# Side-chain replacements in a nanobody against a Tsukamurella DUF304 protein

The starting design is a 119-residue nanobody that rests mainly through CDR2 and CDR3 on the strands and neighbouring helices of its target, a DUF304 domain-containing protein from Tsukamurella. All structures and binding effects described here are computed predictions, not laboratory measurements.

Target sequence: MSDLSWPAARIVGRTAIRGYLELGDSHLRFRPAGLAAKMQGAPFAVQLRHLAGAGVVETTGLLRRGKHRLCVTLGDASEQVFDVSRPDEVAAAIRERIPGGAA

Starting design: QVQLQESGGGLVQAGGSLRLSCAASGITFDIAYMAWYRQTPGKQRERIAIILRSGYTYYVDSVKGRFTISRDDAKNTMYLQMNSLIPEDTAVYYCNLAIYEGSRLEDFWGRGTQVTVSS

Structure prediction before any mutation:
Amino acid sequence: MSDLSWPAARIVGRTAIRGYLELGDSHLRFRPAGLAAKMQGAPFAVQLRHLAGAGVVETTGLLRRGKHRLCVTLGDASEQVFDVSRPDEVAAAIRERIPGGAA
Amino acid sequence: QVQLQESGGGLVQAGGSLRLSCAASGITFDIAYMAWYRQTPGKQRERIAIILRSGYTYYVDSVKGRFTISRDDAKNTMYLQMNSLIPEDTAVYYCNLAIYEGSRLEDFWGRGTQVTVSS
Repeated sequence: MSDLSWPAARIVGRTAIRGYLELGDSHLRFRPAGLAAKMQGAPFAVQLRHLAGAGVVETTGLLRRGKHRLCVTLGDASEQVFDVSRPDEVAAAIRERIPGGAA
Repeated sequence: QVQLQESGGGLVQAGGSLRLSCAASGITFDIAYMAWYRQTPGKQRERIAIILRSGYTYYVDSVKGRFTISRDDAKNTMYLQMNSLIPEDTAVYYCNLAIYEGSRLEDFWGRGTQVTVSS
């Protein structure tokens, strides 16, 4: 399968770190853009088989009310939140590649 | 619509075993995961085991090595094998099914089954 890539911001606490969300055959990765973003320590990778889900959430924090974001949930209950264009389409692409597929 | 029915609870002596079952019906959407929770009076429900659609499983530390979650996709049934039970395992156990409806994750719950472990 071809790799997919989207411009994205990874939300860590109150910080949004710009970069790219990359979807391969077995992993979901976030690569920060530029040297300064990498120095802020925001790269991320997870094997798709460890995902509990990928969906859209409405942000309910003080600073980000009403914004729809991609939320990736891992089996240990941890979450990763991203700003991306069309988060519903990105979530669907991720879910499609989670092993054990729907149906 | 989606219905979950737990069975297999009851009274057991410490050191004993029980197997809980959760039969699911009415599933028409994409399943994200299945899980077991437990609750004691006055406390929040705690997720103790989860099985992802990839088949990977996760457990809280208090049950690791003693409890095993599994599923039978042909029967739409999830199981929790509970070995080496201790009185602290006494709780109401709930079956949980998470389903995507579009981009939203929705949880469904069983009514619960009581497990009581006597010392």

Numbering runs sequentially along each chain and follows no antibody scheme. In CDR2, binder L52 lies against target H50, A52 and G75, while binder R53, S54, Y56 and Y58 form hydrogen bonds involving target R49, H50, R95 and P99. In CDR3, binder Y100 covers target G53, A54 and R95, and binder S103 pairs backbone to backbone with target V56.

## Mutant 1

With F to G at position 29, I to R at position 50 and A to G at position 98, predicted binding improves. Binder positions 29 (CDR1) and 98 (CDR3) have no stable target contact before or after. In CDR2, I50 grazes target A52 and G75, and the longer, charged R50 grazes target L74, G75 and A77. Binder R47, Y56 and Y58 each lose a hydrogen bond, so the contacts do not explain the gain. All three replacements are kept.

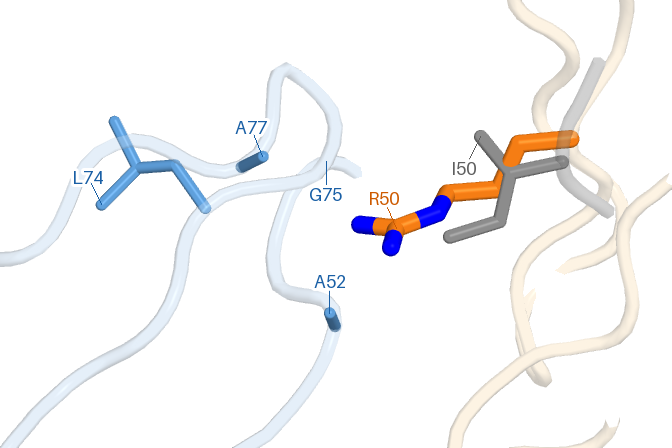
I to R at position 50, with the old side chain gray, the new one orange and target A52, L74, G75 and A77 blue. Dashes in these pictures mark polar contacts in a single prediction; a bond that most other predictions lack is treated as absent in the text.

## Mutant 2

As for E to V at position 106 and D to E at position 107, the nanobody is predicted to bind better than the best design so far. Neither CDR3 position engages the target in either form, but binder Y58 regains its hydrogen bond to target H50. The effect may be indirect, through loop shape or the removal of a negative charge. Both replacements are carried forward.

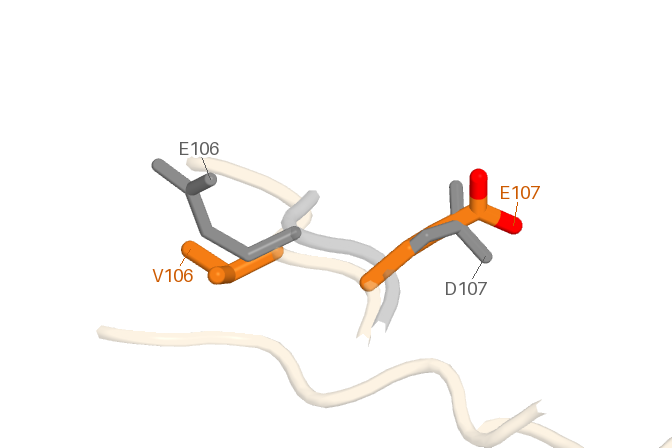
E to V at position 106 and D to E at position 107, with no target residue near enough to draw.

## Mutant 3

Our model estimates that A to L at position 32 with S to E at position 54 greatly diminishes binding. Binder A32 in CDR1 only brushes target A52, whereas S54 hydrogen-bonds to the backbones of target R49 and P99. The mutant has no reliable pose, so its contacts are unknown. Loss of the serine hydroxyl is a plausible cause, and neither replacement is kept.

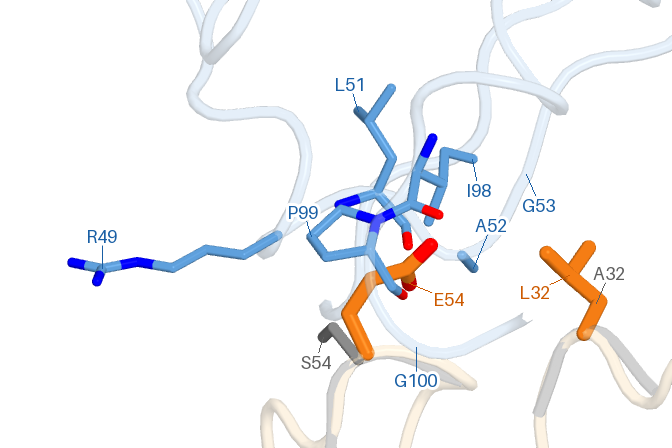
S to E at position 54 and A to L at position 32, overlaid on the earlier pose near target R49, A52 and P99.

## Mutant 4

The predicted outcome for S to D at position 54 and G to S at position 102, against the best design so far, is a large loss. The mutant cannot be placed confidently and is dropped. Aspartate cannot donate serine's hydrogen bond to the target R49 backbone. Replacing the flexible CDR3 glycine might also disturb its backbone bond to target R95.

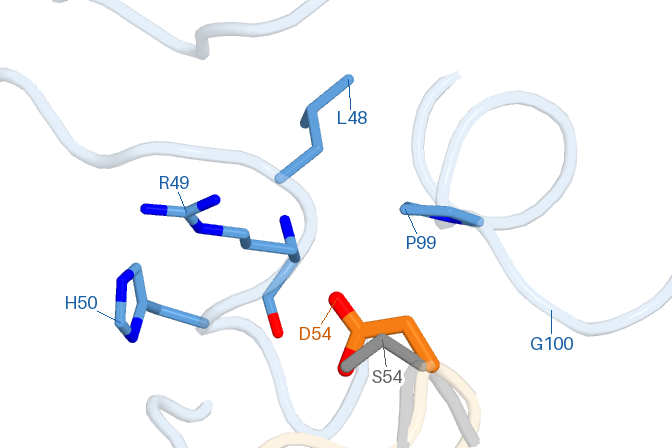
S to D at position 54, overlaid on the earlier pose near target R49, H50 and P99.

## Mutant 5

Modelled binding with S to I at position 54 and Y to T at position 100 worsens sharply. No dependable pose emerges, and the pair is discarded. Isoleucine lacks the hydroxyl of binder S54, and threonine is probably too short to reproduce the packing of binder Y100 or its bond to the target A54 backbone. Either could be responsible.

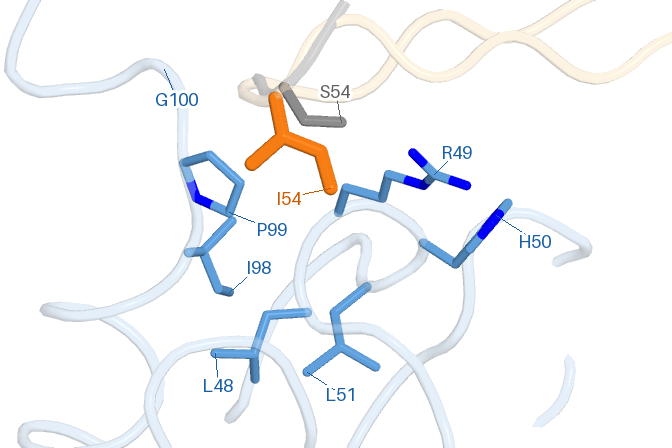
S to I at position 54, overlaid on the earlier pose near target R49, L51 and P99.

## Mutant 6

With R to Y at position 53 and G to Q at position 102, the nanobody ends up binding better in the prediction. Binder R53 hydrogen-bonds to the backbones of target R95 and I98, while Y53 instead lies against target P99 and G100, a loop surface that may suit a flat ring. Binder Q102 gives up the glycine's bond to target R95 and has no lasting contact.

Elsewhere, binder Y56 regains its bond and packing with target R49, and binder S103 bonds to the target D88 backbone. Binder S54 loses its backbone bond to target P99, and S103 its packing against target V56. Both replacements are kept, although their contributions cannot be separated.

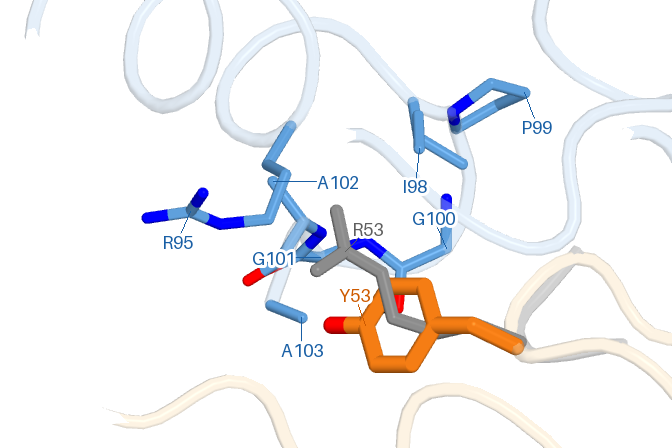
R to Y at position 53 beside target R95, I98, P99 and G100.

## Mutant 7

The model estimates that L to V at position 52, Y to A at position 56 and Y to W at position 100 together weaken binding severely. The pose is uncertain and the mutant is set aside. Alanine removes the ring that meets target R49 and H50, valine may fit less well against target A52, and tryptophan, though aromatic, lacks the tyrosine hydroxyl that can bond to target A54.

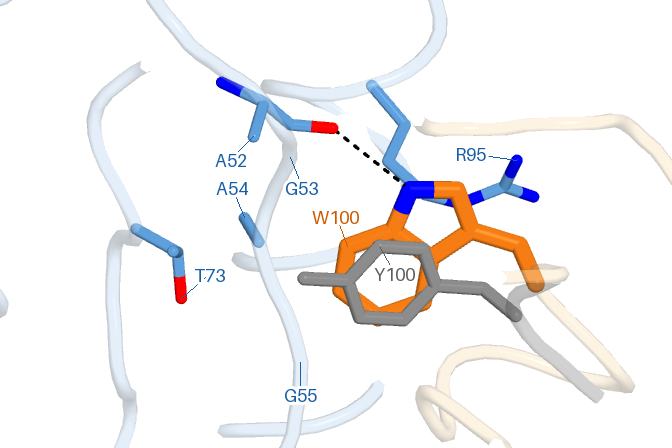
Y to W at position 100 beside target G53, A54, G55 and R95.

## Mutant 8

For L to Y at position 52, Y to L at position 53 and R to Y at position 104, the computed outcome is a heavy loss. All three alter packing residues: binder L52 against target H50, A52 and G75, binder Y53 against target P99 and G100, and CDR3 residue R104 against target V56. Without a trustworthy pose the cause is unresolved, and none is retained.

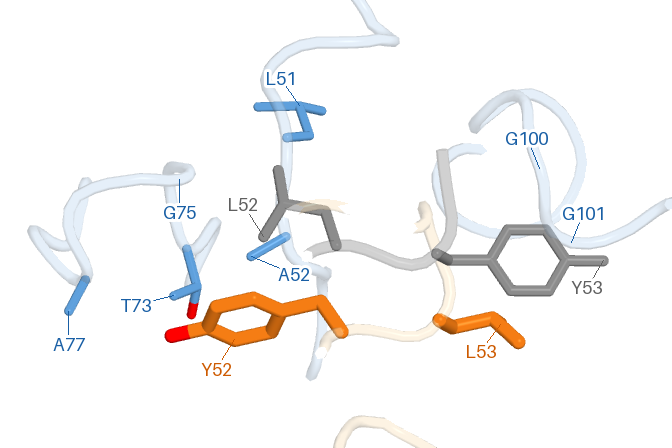
L to Y at position 52 and Y to L at position 53 beside target A52, G75 and G100.

## Mutant 9

Predicted binding with Y to R at position 53 and Y to N at position 100 falls steeply. The restored binder R53 again bonds to the target R95 backbone. Binder N100 still touches target R95 but loses the tyrosine's hold on target G53, A54 and G55, and binder Y56 and S103 lose hydrogen bonds. New contacts from binder S54 and L105 do not appear to compensate.

Because earlier designs tolerate R53, position 100 is the likelier cause: the target's small strand residues probably need a broad ring to cover them. Neither replacement is kept.

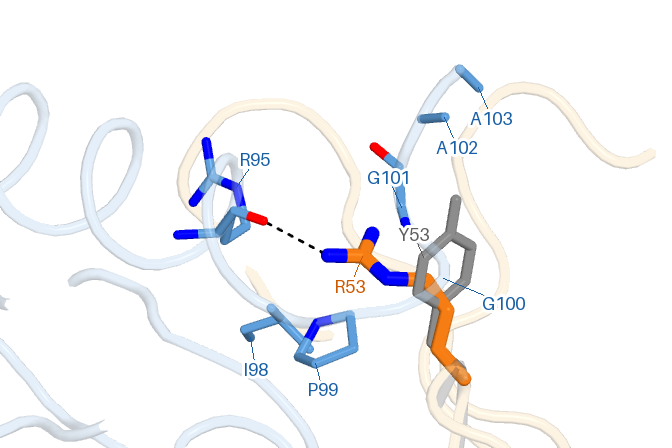
Y to R at position 53 beside target R95, I98, G100 and G101.

## Mutant 10

As for D to E at position 30 and Y to K at position 58, the nanobody is expected to bind far worse. Binder D30 in CDR1 has no persistent contact, whereas Y58 bonds to target H50 and rests on target G75. This points to the lost tyrosine, though no credible pose is available to confirm it. The mutant is dropped.

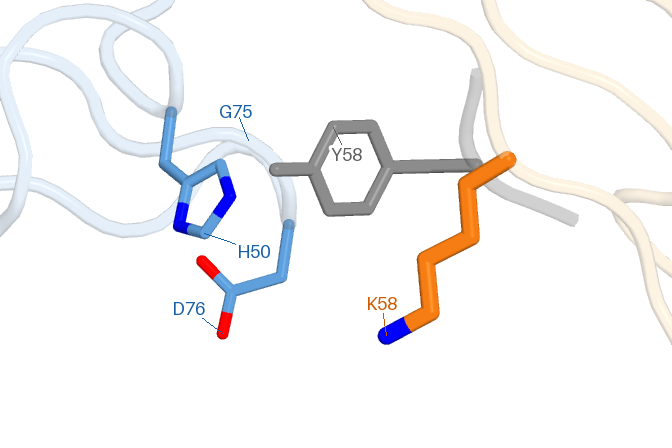
Y to K at position 58 beside target H50, G75 and D76.

## Mutant 11

Our model estimates that Y to V at position 33 with S to Q at position 103 strongly reduces binding. Binder Y33 in CDR1 only skims target A52, but S103 bonds to target R95 and the backbones of target V56 and D88. Glutamine may not reproduce that geometry. The mutant has no well-defined placement and is not kept.

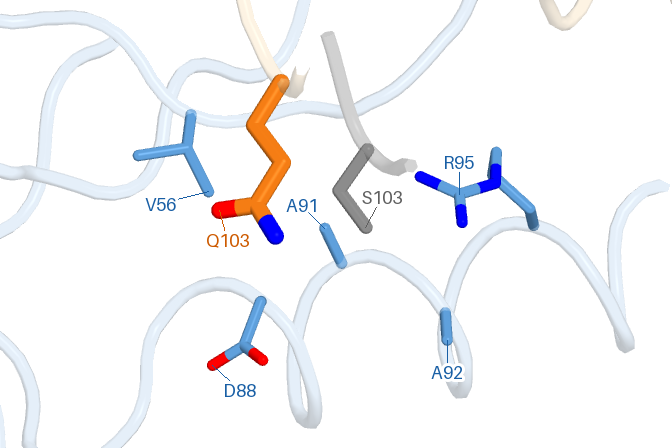
S to Q at position 103 beside target V56, D88 and R95.

## Mutant 12

Relative to the best design so far, D to L at position 30, Y to H at position 58 and S to I at position 103 give a large predicted loss. Binder D30 has no contact to lose, but histidine may fall short of target H50, and isoleucine offers no side-chain bond to target D88 or R95. The pose is unresolved, and all three are discarded.

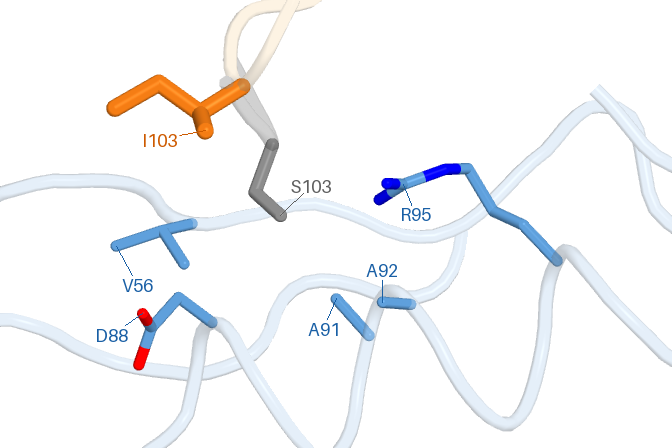
S to I at position 103, overlaid on the earlier pose near target V56, D88 and R95.

## Mutant 13

Computed binding with S to N at position 54, S to T at position 103 and R to P at position 104 worsens greatly. Asparagine and threonine remain polar but may not match the serines' fit at target R49 and D88. Proline could also distort CDR3 where it meets target V56. No reliable complex distinguishes these possibilities, and the mutant is dropped.

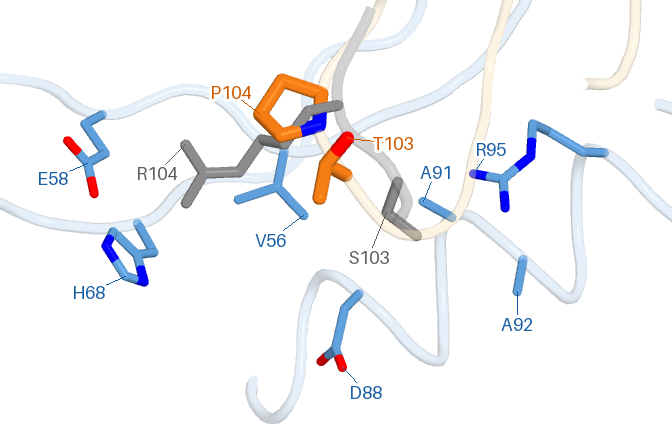
S to T at position 103 and R to P at position 104, overlaid on the earlier pose near target V56, D88 and R95.

## Mutant 14

With L to F at position 52 and S to V at position 54, the nanobody ends up with far weaker predicted binding. Phenylalanine may not fit leucine's place between target H50, A52 and G75, and the valine side chain cannot bond to target R49. The new contacts are undetermined, and neither replacement is retained.

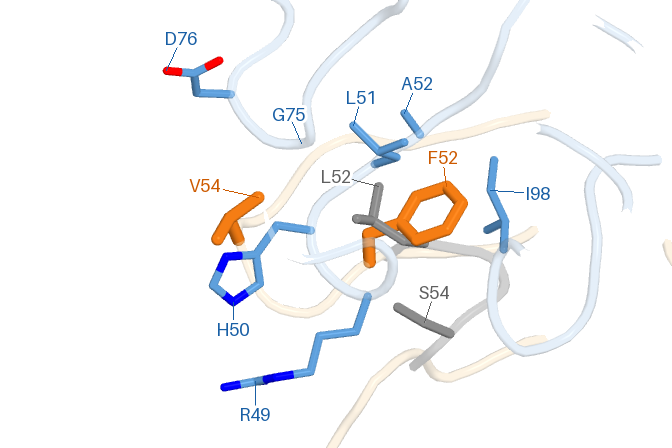
L to F at position 52 and S to V at position 54 beside target R49, H50, A52 and G75.

## Mutant 15

By the model's estimate, A to L at position 32, Y to R at position 53 and S to G at position 54 diminish binding drastically. The mutant, which lacks a convincing pose and is discarded, adds bulk near target A52 and removes the ring against target P99. Glycine cannot crowd target R49, so the missing hydroxyl fits the results at binder position 54 better than size does.

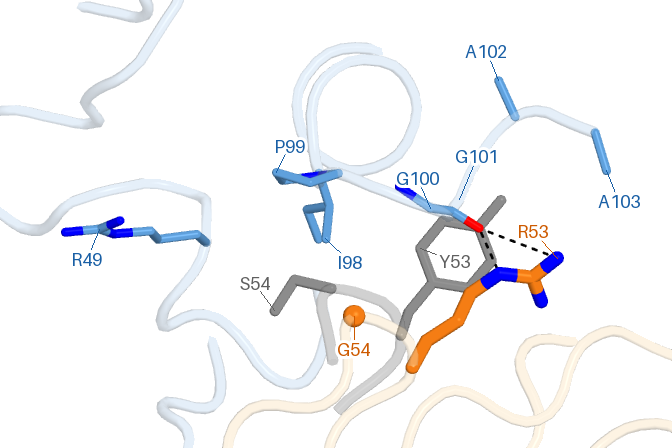
Y to R at position 53 and S to G at position 54 beside target R49, P99 and G100.

## Mutant 16

The modelled outcome for L to H at position 52, Y to Q at position 58 and Y to S at position 100 is a major loss. Polar side chains replace a leucine and two rings, probably stripping packing from target G75 and the target strand from A52 to G55. The mutant cannot be positioned with confidence and is not carried forward.

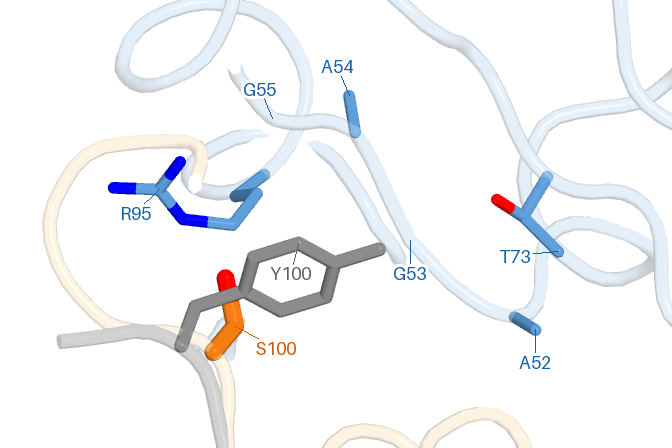
Y to S at position 100, overlaid on the earlier pose near target G53, A54, G55 and R95.

## The final design and the target's preferences

The best design overall is mutant 6, which includes the replacements of mutants 1 and 2. It is predicted to bind far better than the starting design, with a confidently modelled interface.

Final design: QVQLQESGGGLVQAGGSLRLSCAASGITGDIAYMAWYRQTPGKQRERIARILYSGYTYYVDSVKGRFTISRDDAKNTMYLQMNSLIPEDTAVYYCNLGIYEQSRLVEFWGRGTQVTVSS

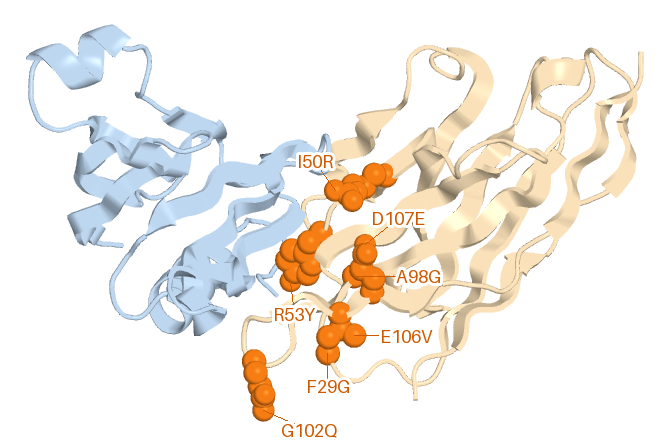
The final complex, with the target pale blue, the binder pale orange and side chains that differ from the start as orange spheres.

In CDR2, the predictions favor leucine at position 52 against target H50, A52 and G75, serine at 54 for the target R49 backbone, and tyrosines at 56 and 58 to bond with target R49 and H50. Tyrosine at 53, against target P99 and G100, is favored together with glutamine at 102. In CDR3, they favor tyrosine at 100 across target G53 to G55, and serine at 103 linking target V56, D88 and R95. Binder R104 adds packing against target V56, and framework R47 bonds to the target D76 backbone.

The predicted gains come with changes around this core. Every mutant that replaces binder L52, S54, Y56, Y58, Y100, S103 or R104 is predicted to bind far worse, even when the new side chain is similar. None of these positions is tested alone, but the predictions argue against removing the serine hydroxyls, reshaping the leucine or exchanging the tyrosines at 56, 58 and 100.